A histidine on a strand sits at the heart of this site, with the antibody's CDR-H3 loop lying alongside it. The target is a polysaccharide deacetylase family protein from Nocardiopsis rhodophaea, possibly just one domain of it, and the binder is an antibody Fv. All structures and outcomes here come from computation, and none has been measured by experiment.

Target sequence: MDTDDPVVFLTIDDGATRDPKMADVLKEAGVPATFFLTDQYVREDADFFRRLRDATGSQIENHTLDHPDLKSQSADEQRRQICATSDNYEEEFGRRPTLLRPPYGSFDDDTLRAAAECGATHVVHWSAEIANGKIQFASGDRLRAGDIVLMHFREQFREDVDRFAEEAEKSGLKPALLEDYLT

Starting antibody: VH: EVQLVESGGGVVQPGGSLRLSCVASGFTRGIYRTNWVRQAPGKGLEWVAFVRDIGNEKYYAESVRGRFTISRDDSKNTVFLQMDSLRPEDTAIYYCAKDYLNLGVIQLEDDRIHWGQGTLVTVSS VL: QSALTQPASVSGSPGQSITISCTGTTSDVGRFDYVSWYQQHPGKAPKAIIFDVSRRASGISNRFSGSKFGNTASLTISGLQAEDEADYYCAALDSDLRWLFGGGTKVTVL

Backbone model:
């Protein structure tokens, strides 16, 4: 029994850069992650993301078809952006996404309604971001239990994952899969 | 459908102790915090303490700091309020309530704030 | 003394509109949009009616509306009905994200 489960979550957006070593990076760090993938990058190499998920105990989730600012789109276009992505991932990966991360963190009531209609149970933001080996906190100067950390699929993937693991260790937190805590 | 059920209330003398329980069902693990809120007879609502579902962050009202301890047992979906050194002014109905903030996750098709029905604590001299 | 200021009572006739104010500071009501309103009938637990300043809870009539300007939030009940007679509490968050409550407003339907 674990009554003070001090966990922290890595989430990785888009999928623009796809390096075969990325699986090793996550495995060596002992870090499962939630991948909020944009469909346009999945269409370029779905097998890469399937292998990455399976090798690392990670999960694939919805980041729209082509990364528009959803608030600037009609309700119908928001629904298309979200549902088509989830439909494609269900067919390709065998599981319908339950999480949506809106591009730029930008959403409105139409977004929340569309996400629910498309099968999502949660809309996910972040409380810290890592880029180029540097971390920015939404508040304070350290990770706290339950923090959701954003990074991207970029050339600095190893540097960013290593920074996440370092910050988690400094705070006495264990990396965990977000989906295990939302269902 | 979510449910919060409080228990452990009763009558105790000043200086005594009680342990309240709040059993939760139907909630998504990991995004909520559990609050205790009390209401003295004929009075308004007073926030007492909270604990988050993840981590060990705990906060207390000044009126109870050092006397009350909030804790959780995740294996039982239960939050406790250990009340020591009770005073007559602690007499109240104690409610547990769960909320979450849009600080990282929005649970769709759910109200953000849920209340139990309360348990009565009477500190009588 | 409550952290947020509400009038002790407000009354109205059936069919009228009433407004309940909730005044805090720049550190709570004025800082965050996490203002909520609770209805409590005698002998019952509080029930959320409005959260996030203006969003109605599930099953709550559109006769209830919320707003905020500066450090003051308002709950408006239009088309006042007998069952609206209850105590109403506002709540906001302080800088440590702890709940602050108003002192409550007794609504009487004449």
């Amino acid at each position: 029994m674990d009554t003070d489960d001090p966990v922290v979550f890595l989430t990785i957006d888009d999928g623009a850069t796809r390096d075969p070593k990325m699986a090793d990076v996550l495995k060596e760090a002992g870090v499962p992650a939630t991948f909020f993938l944009t469909d346009q990058y999945v269409r370029e190499d779905a097998d890469f993301f399937r292998r990455l998920r399976d090798a690392t105990g990670s999960q694939i989730e919805n980041h729209t078809l082509d990364h528009p600012d959803l608030k600037s789109q009609s309700a119908d276009e928001q629904r298309r952006q979200i549902c088509a992505t989830s439909d494609n991932y269900e067919e390709e990966f065998g599981r319908r996404p339950t999480l949506l991360r809106p591009p730029y963190g930008s959403f409105d009531d139409d977004t929340l309604r569309a996400a629910a209609e498309c099968g999502a149970t949660h809309v996910v933001h972040w409380s810290a971001e890592i880029a180029n080996g540097k971390i920015q906190f939404a508040s304070g100067d350290r990770l706290r239990a339950g923090d959701i950390v954003l990074m991207h699929f970029r050339e600095q993937f190893r540097e960013d994952v290593d920074r996440f693991a370092e910050e988690a260790e400094k705070s006495g937190l264990k990396p965990a899969l977000l989906e295990d805590y939302l269902t | 459908e979510v449910q919060l059920v409080e228990s452990g209330g009763g009558v105790v003398q000043p200086g005594g102790s009680l342990r309240l329980s709040c059993v939760a069902s139907g909630f998504t693990r990991g995004i909520y915090r559990t609050n205790w809120v009390r209401q003295a007879p004929g009075k308004g609502l007073e926030w007492v303490a909270f604990v988050r579902d993840i981590g060990n962050e705990k906060y207390y009202a000044e009126s109870v700091r050092g006397r009350f301890t909030i804790s959780r047992d995740d294996s039982k979906n239960t939050v406790f309020l250990q009340m020591d050194s009770l005073r007559p002014e602690d007499t109240a109905i104690y409610y547990c309530a769960k909320d979450y903030l849009n600080l990282g996750v929005i649970q769709l098709e759910d109200d953000r704030i849920h209340w139990g029905q309360g348990t009565l604590v009477t500190v009588s001299s | 003394q409550s952290a947020l200021t509400q009038p002790a009572s407000v009354s109205g006739s059936p069919g009228q509109s009433i407004t309940i104010s909730c005044t805090g500071t720049t550190s709570d009501v004025g800082r965050f949009d996490y203002v909520s309103w609770y209805q409590q009938h005698p002998g019952k637990a509080p029930k959320a009616i409005i959260f996030d300043v203006s969003r109605r809870a599930s099953g709550i009539s559109n006769r209830f509306s919320g707003s905020k300007f500066g450090n003051t939030a308002s709950l408006t009940i239009s088309g006042l009905q007998a069952e609206d007679e209850a105590d109403y509490y506002c709540a906001a968050l302080d800088s440590d994200l702890r709940w602050l409550f108003g002192g409550g407003t007794k609504v009487t339907v004449l």

Antibody residues are marked heavy or light and numbered sequentially along each chain, not by an antibody numbering scheme. Unmarked residues belong to the target.

At the start, CDR-H3 forms backbone hydrogen bonds with T121, V123 and H125, near the central histidine, H122. CDR-H2 reaches a patch around V7, F9 and A145, while CDR-H1 meets the target's C-terminal end. Each mutant is made from the best design so far and compared with it.

## Mutant 1: heavy position 104

Problem. The budget covers only mutants predicted to improve binding. Does heavy G104A qualify?

Solution. It qualifies; predicted binding goes up. In CDR-H3, heavy G104 offers only a backbone hydrogen bond to H125. Alanine keeps that bond and rests its methyl group against H125 and W126, although heavy I54 loses touch with A145. The likely benefit is a little extra packing against these rings with the backbone pairing intact. The swap is carried forward.

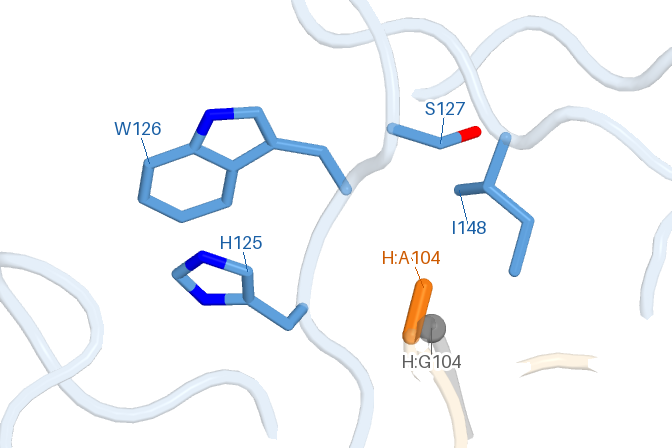
Heavy G104A beside H125, W126, S127 and I148, with the old side chain gray, the new one orange and target residues blue, as in all the close-ups. Throughout, dashed lines are the polar contacts of just the one model drawn; the description keeps to bonds found in a majority of the models.

## Mutant 2: heavy position 28

Problem. Does heavy T28K improve binding to the target?

Solution. No, it is predicted to be roughly neutral. Heavy T28, in CDR-H1, has no lasting contact in the best design so far, and lysine only grazes T183. In the framework, heavy R72 gains a salt bridge with D4, but heavy D74 comes near that same negative charge, so the effects may cancel. Threonine stays.

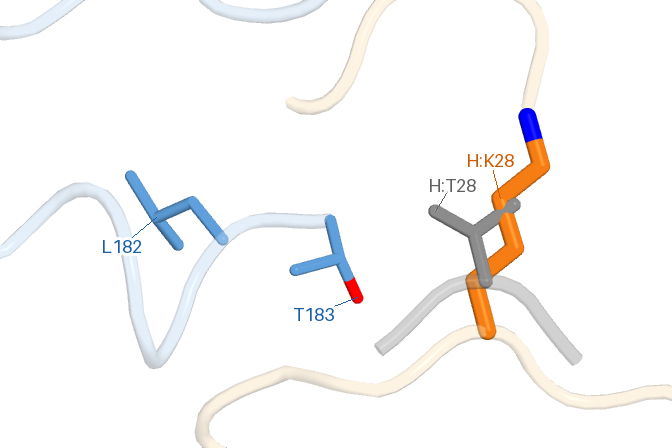
Heavy T28K with target residues L182 and T183.

## Mutant 3: light position 97

Problem. Should light L97Y be considered a gain-of-binding mutant?

Solution. No, modelled binding is about unchanged. Light L97, in CDR-L3, makes no consistent contact with the target, and the longer tyrosine merely brushes S139 and R144. An aromatic ring pays off when it has a surface to lie against, and this one seems too far away. The swap is dropped.

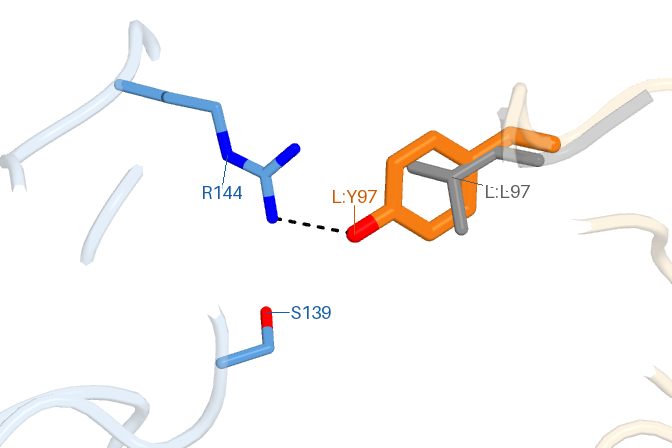
Light L97Y with target residues S139 and R144.

## Mutant 4: heavy position 109

Problem. After heavy E109Q, how well does the antibody bind?

Solution. About as well as before, by prediction. Heavy E109, in CDR-H3, leans on A116, whereas glutamine makes only glancing contact with T121. The glutamate has no salt bridge to the target, which may be why removing its charge matters little. Glutamate stays.

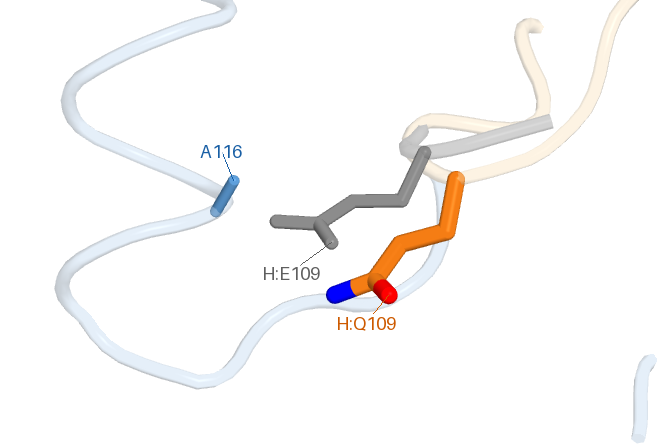
Heavy E109Q with target residue A116.

## Mutant 5: heavy position 55

Problem. If only predicted gains earn a place, does heavy G55L earn one?

Solution. It does not; computed binding goes down. Heavy G55, in CDR-H2, just skims D4, while leucine settles against P6 and A145. The added contact does not account for the loss. Glycine allows backbone shapes and close approaches that other residues resist, and the loop may need that freedom. Glycine stays.

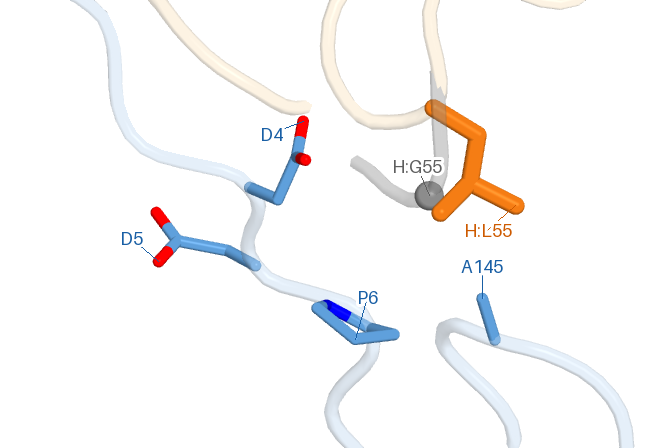
Heavy G55L with target residues D4, D5, P6 and A145.

## Mutant 6: heavy position 100

Problem. Does heavy Y100F strengthen binding?

Solution. Yes, it is predicted to. Heavy Y100, in CDR-H3, has no stable contact with the target, but phenylalanine lies against L182, and heavy R29 picks up contact with Y181. Without its hydroxyl, the ring is probably a better neighbour for a nonpolar leucine. The swap joins heavy G104A in the best design so far.

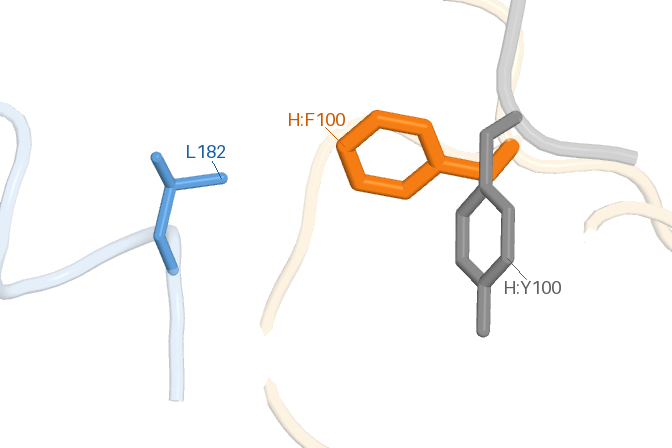
Heavy Y100F with target residue L182.

## Mutant 7: heavy position 28

Problem. Does heavy T28L count as a gain in binding?

Solution. No, it loses a great deal of predicted binding. In the best design so far, heavy T28 now donates or accepts a hydrogen bond with T183. Leucine touches T183 but cannot form that bond. Heavy I31 gains contact with Y181 and heavy N102 with I148, while heavy R29 leaves Y181 and heavy F100 leaves L182.

The lost bond and the rearrangement probably both contribute. Lysine was tolerated here, though in a design lacking that bond, so this edge may suit polar side chains. Threonine stays.

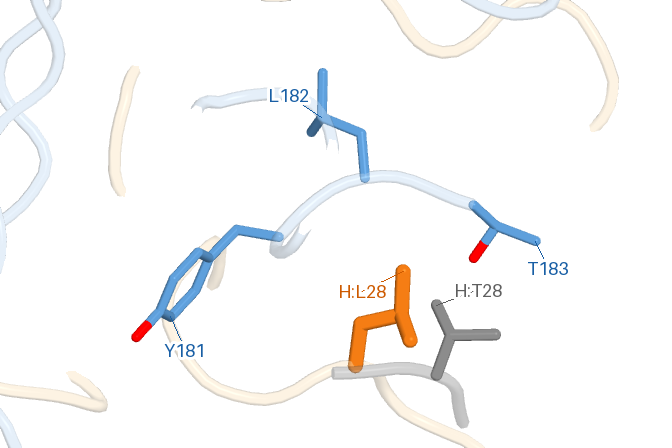
Heavy T28L with target residues Y181, L182 and T183.

## Mutant 8: heavy position 29

Problem. How well does the antibody bind with heavy R29P?

Solution. Less well than before, the prediction says. Heavy R29, in CDR-H1, both lies against Y181 and hydrogen-bonds to it. Proline scarcely reaches Y181 or T183. It lacks arginine's length and hydrogen-bond donors and also constrains the backbone, any of which could explain the decline. The swap is discarded.

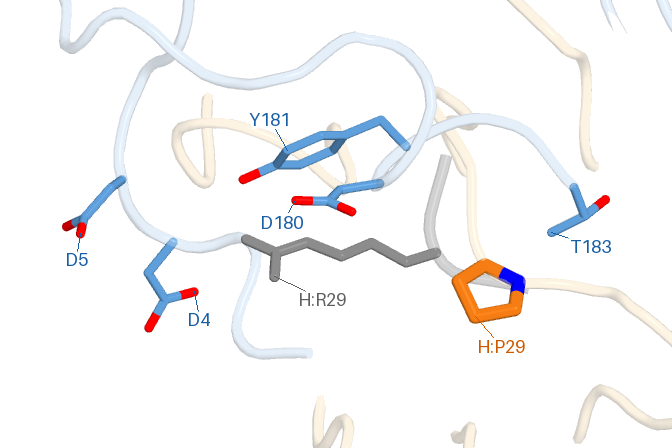
Heavy R29P with target residues D4, D5, D180, Y181 and T183.

## Mutant 9: heavy position 105

Problem. Only a predicted improvement justifies the cost of a mutant. Does heavy V105T qualify?

Solution. It does not; predicted binding falls sharply. Heavy V105, in CDR-H3, nestles against H122 and L182. Threonine gives up both and touches V124 instead, and new contacts of heavy R29 with M1 and heavy I54 with A145 do not compensate. The two side chains are nearly the same shape, so the likely trouble is a hydroxyl in a spot that favors a methyl. Valine stays.

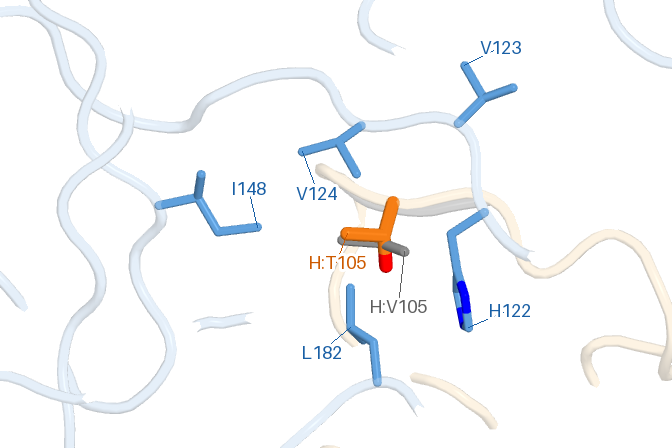
Heavy V105T with target residues H122, V123, V124, I148 and L182.

## Mutant 10: heavy position 53

Problem. Does heavy D53S improve binding to the target?

Solution. Yes, modelled binding improves. In CDR-H2, heavy D53 only grazes D4, and serine only grazes D5, so direct contact explains little. Elsewhere, heavy I54 gains F9 and A145, and heavy I31 gains L182. Against that, heavy F100 loses L182, heavy A104 loses its packing on H125, and heavy N102 loses a hydrogen bond to the G146 backbone.

Removing a negative charge near the acidic D2, D4 and D5 plausibly eases repulsion and lets the loop seat better. The best design so far becomes heavy D53S/Y100F/G104A.

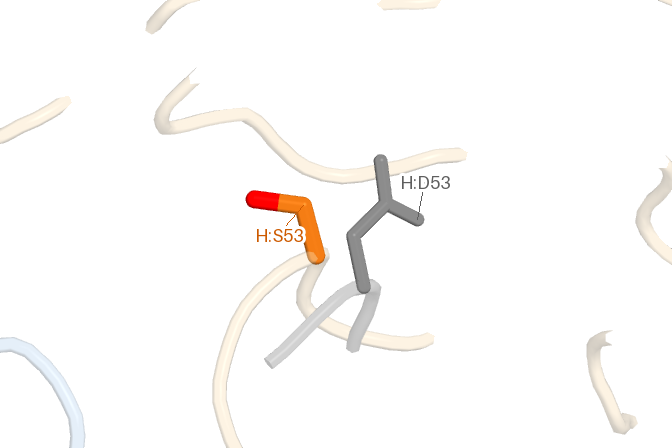
Heavy D53S, with no target residue close enough to be drawn.

## Mutant 11: heavy position 55

Problem. Should heavy G55N be considered a gain-of-binding mutant?

Solution. No, it suffers a large predicted loss. Heavy G55 now forms a backbone-to-backbone hydrogen bond with D5, which asparagine trades for contact with A145. Heavy R52 loses its hydrogen bond to the A145 backbone, though it also escapes the like charge of R144, and heavy S71 parts from D2. Since both nonpolar leucine and polar asparagine do worse here, the difficulty is probably having a side chain at all. Glycine stays.

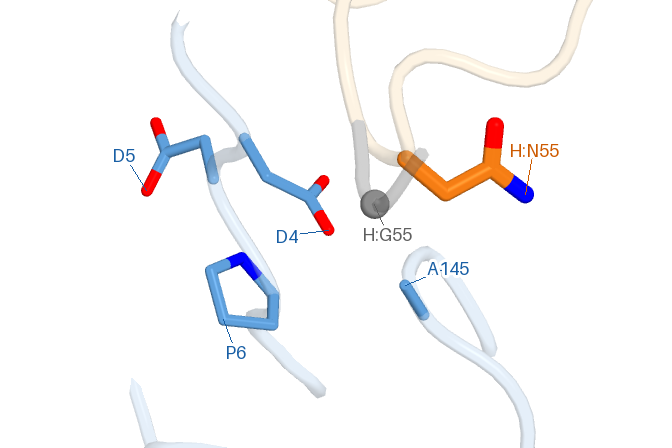
Heavy G55N with target residues D4, D5, P6 and A145.

## Mutant 12: heavy position 54

Problem. After heavy I54F, how well does the antibody bind?

Solution. It is expected to bind far less well. Heavy I54, in CDR-H2, fits among V7, F9, A145, G146 and Y181. Phenylalanine keeps V7, A145 and Y181 but loses F9 and G146. Heavy G55 loses its bond to D5, heavy N56 leaves D4 and heavy I31 leaves L182, while heavy A104 gains I148. The rigid ring appears to fit this hollow poorly and displace its neighbours. Isoleucine stays.

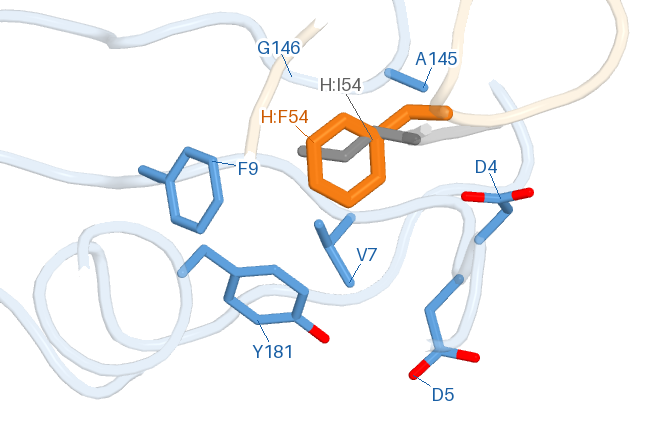
Heavy I54F with target residues D4, D5, V7, F9, A145, G146 and Y181.

## Mutant 13: heavy position 108

Problem. With room in the budget only for predicted gains, does heavy L108F make the cut?

Solution. It does not; computed binding goes down. Heavy L108, in CDR-H3, sits between helix residues L112, A115 and A116 and the stretch from A120 to V123, with a backbone hydrogen bond to T121. Phenylalanine keeps all of this, and the only other change is that heavy R52 moves away from the like charge of R144. The contacts do not explain the loss, though the ring may crowd the pocket. Leucine stays.

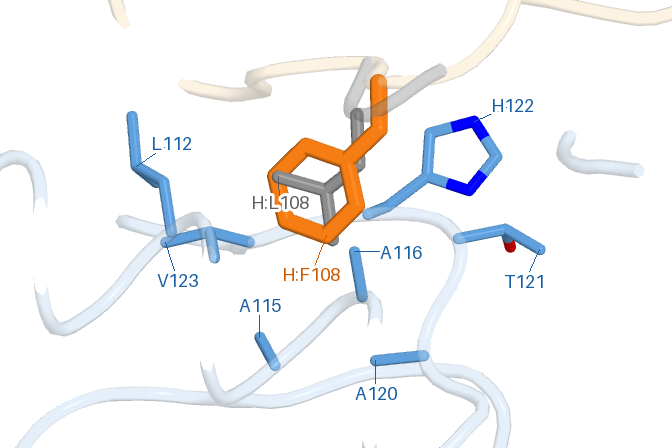
Heavy L108F with target residues L112, A115, A116, A120, T121, H122 and V123.

## Mutant 14: heavy position 104

Problem. Does heavy A104N improve binding?

Solution. No, the predicted effect is roughly neutral. Heavy A104 touches W126 and holds the backbone hydrogen bond with H125. Asparagine keeps both and adds packing on H125 and S127, while the heavy R29 backbone gains a hydrogen bond to T183. The cost of partly burying an amide may offset the extra contact. Alanine stays.

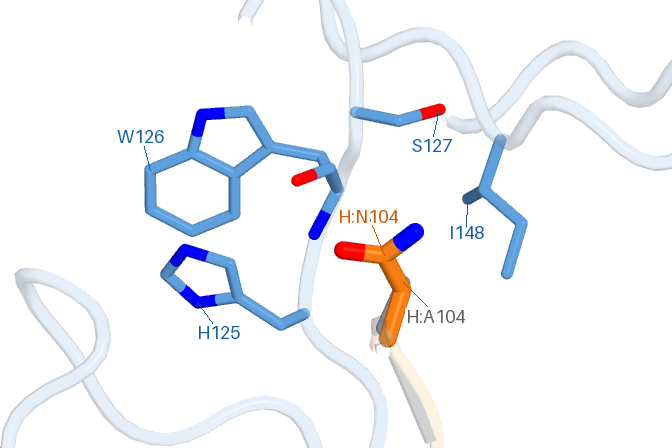
Heavy A104N with target residues H125, W126, S127 and I148.

## The resulting design

The best design overall is heavy D53S/Y100F/G104A. It is predicted to bind far better than the starting antibody, and its interface is modelled with confidence.

Final antibody: VH: EVQLVESGGGVVQPGGSLRLSCVASGFTRGIYRTNWVRQAPGKGLEWVAFVRSIGNEKYYAESVRGRFTISRDDSKNTVFLQMDSLRPEDTAIYYCAKDFLNLAVIQLEDDRIHWGQGTLVTVSS VL: QSALTQPASVSGSPGQSITISCTGTTSDVGRFDYVSWYQQHPGKAPKAIIFDVSRRASGISNRFSGSKFGNTASLTISGLQAEDEADYYCAALDSDLRWLFGGGTKVTVL

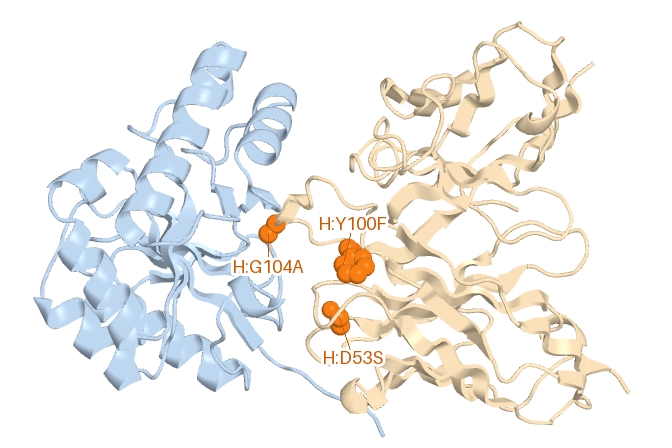
The whole final complex, with the target pale blue, the antibody pale orange and the side chains that differ from the start shown as orange spheres.

## What this target wants

The predictions favor a CDR-H3 that pairs its backbone with T121, V123 and H125 and presents well-fitted nonpolar side chains: valine at heavy 105 against H122 and L182, and leucine at heavy 108 beside the helix. At heavy 104, next to W126, alanine beats glycine and asparagine adds nothing further. Heavy 100 prefers phenylalanine to tyrosine, although its contact with L182 does not persist in the final model.

In CDR-H2, they favor isoleucine at heavy 54, glycine at heavy 55, and serine over aspartate at heavy 53 near the acidic N-terminus. In CDR-H1, arginine at heavy 29 suits Y181, and heavy 28 does well with a polar residue such as threonine. The swaps tried at light 97 and heavy 109 make little difference.

The predictions argue against phenylalanine at heavy 54 or 108, a hydroxyl at heavy 105, side chains at heavy 55, proline at heavy 29 and leucine at heavy 28. On this surface they favor small adjustments that preserve the fit over added bulk.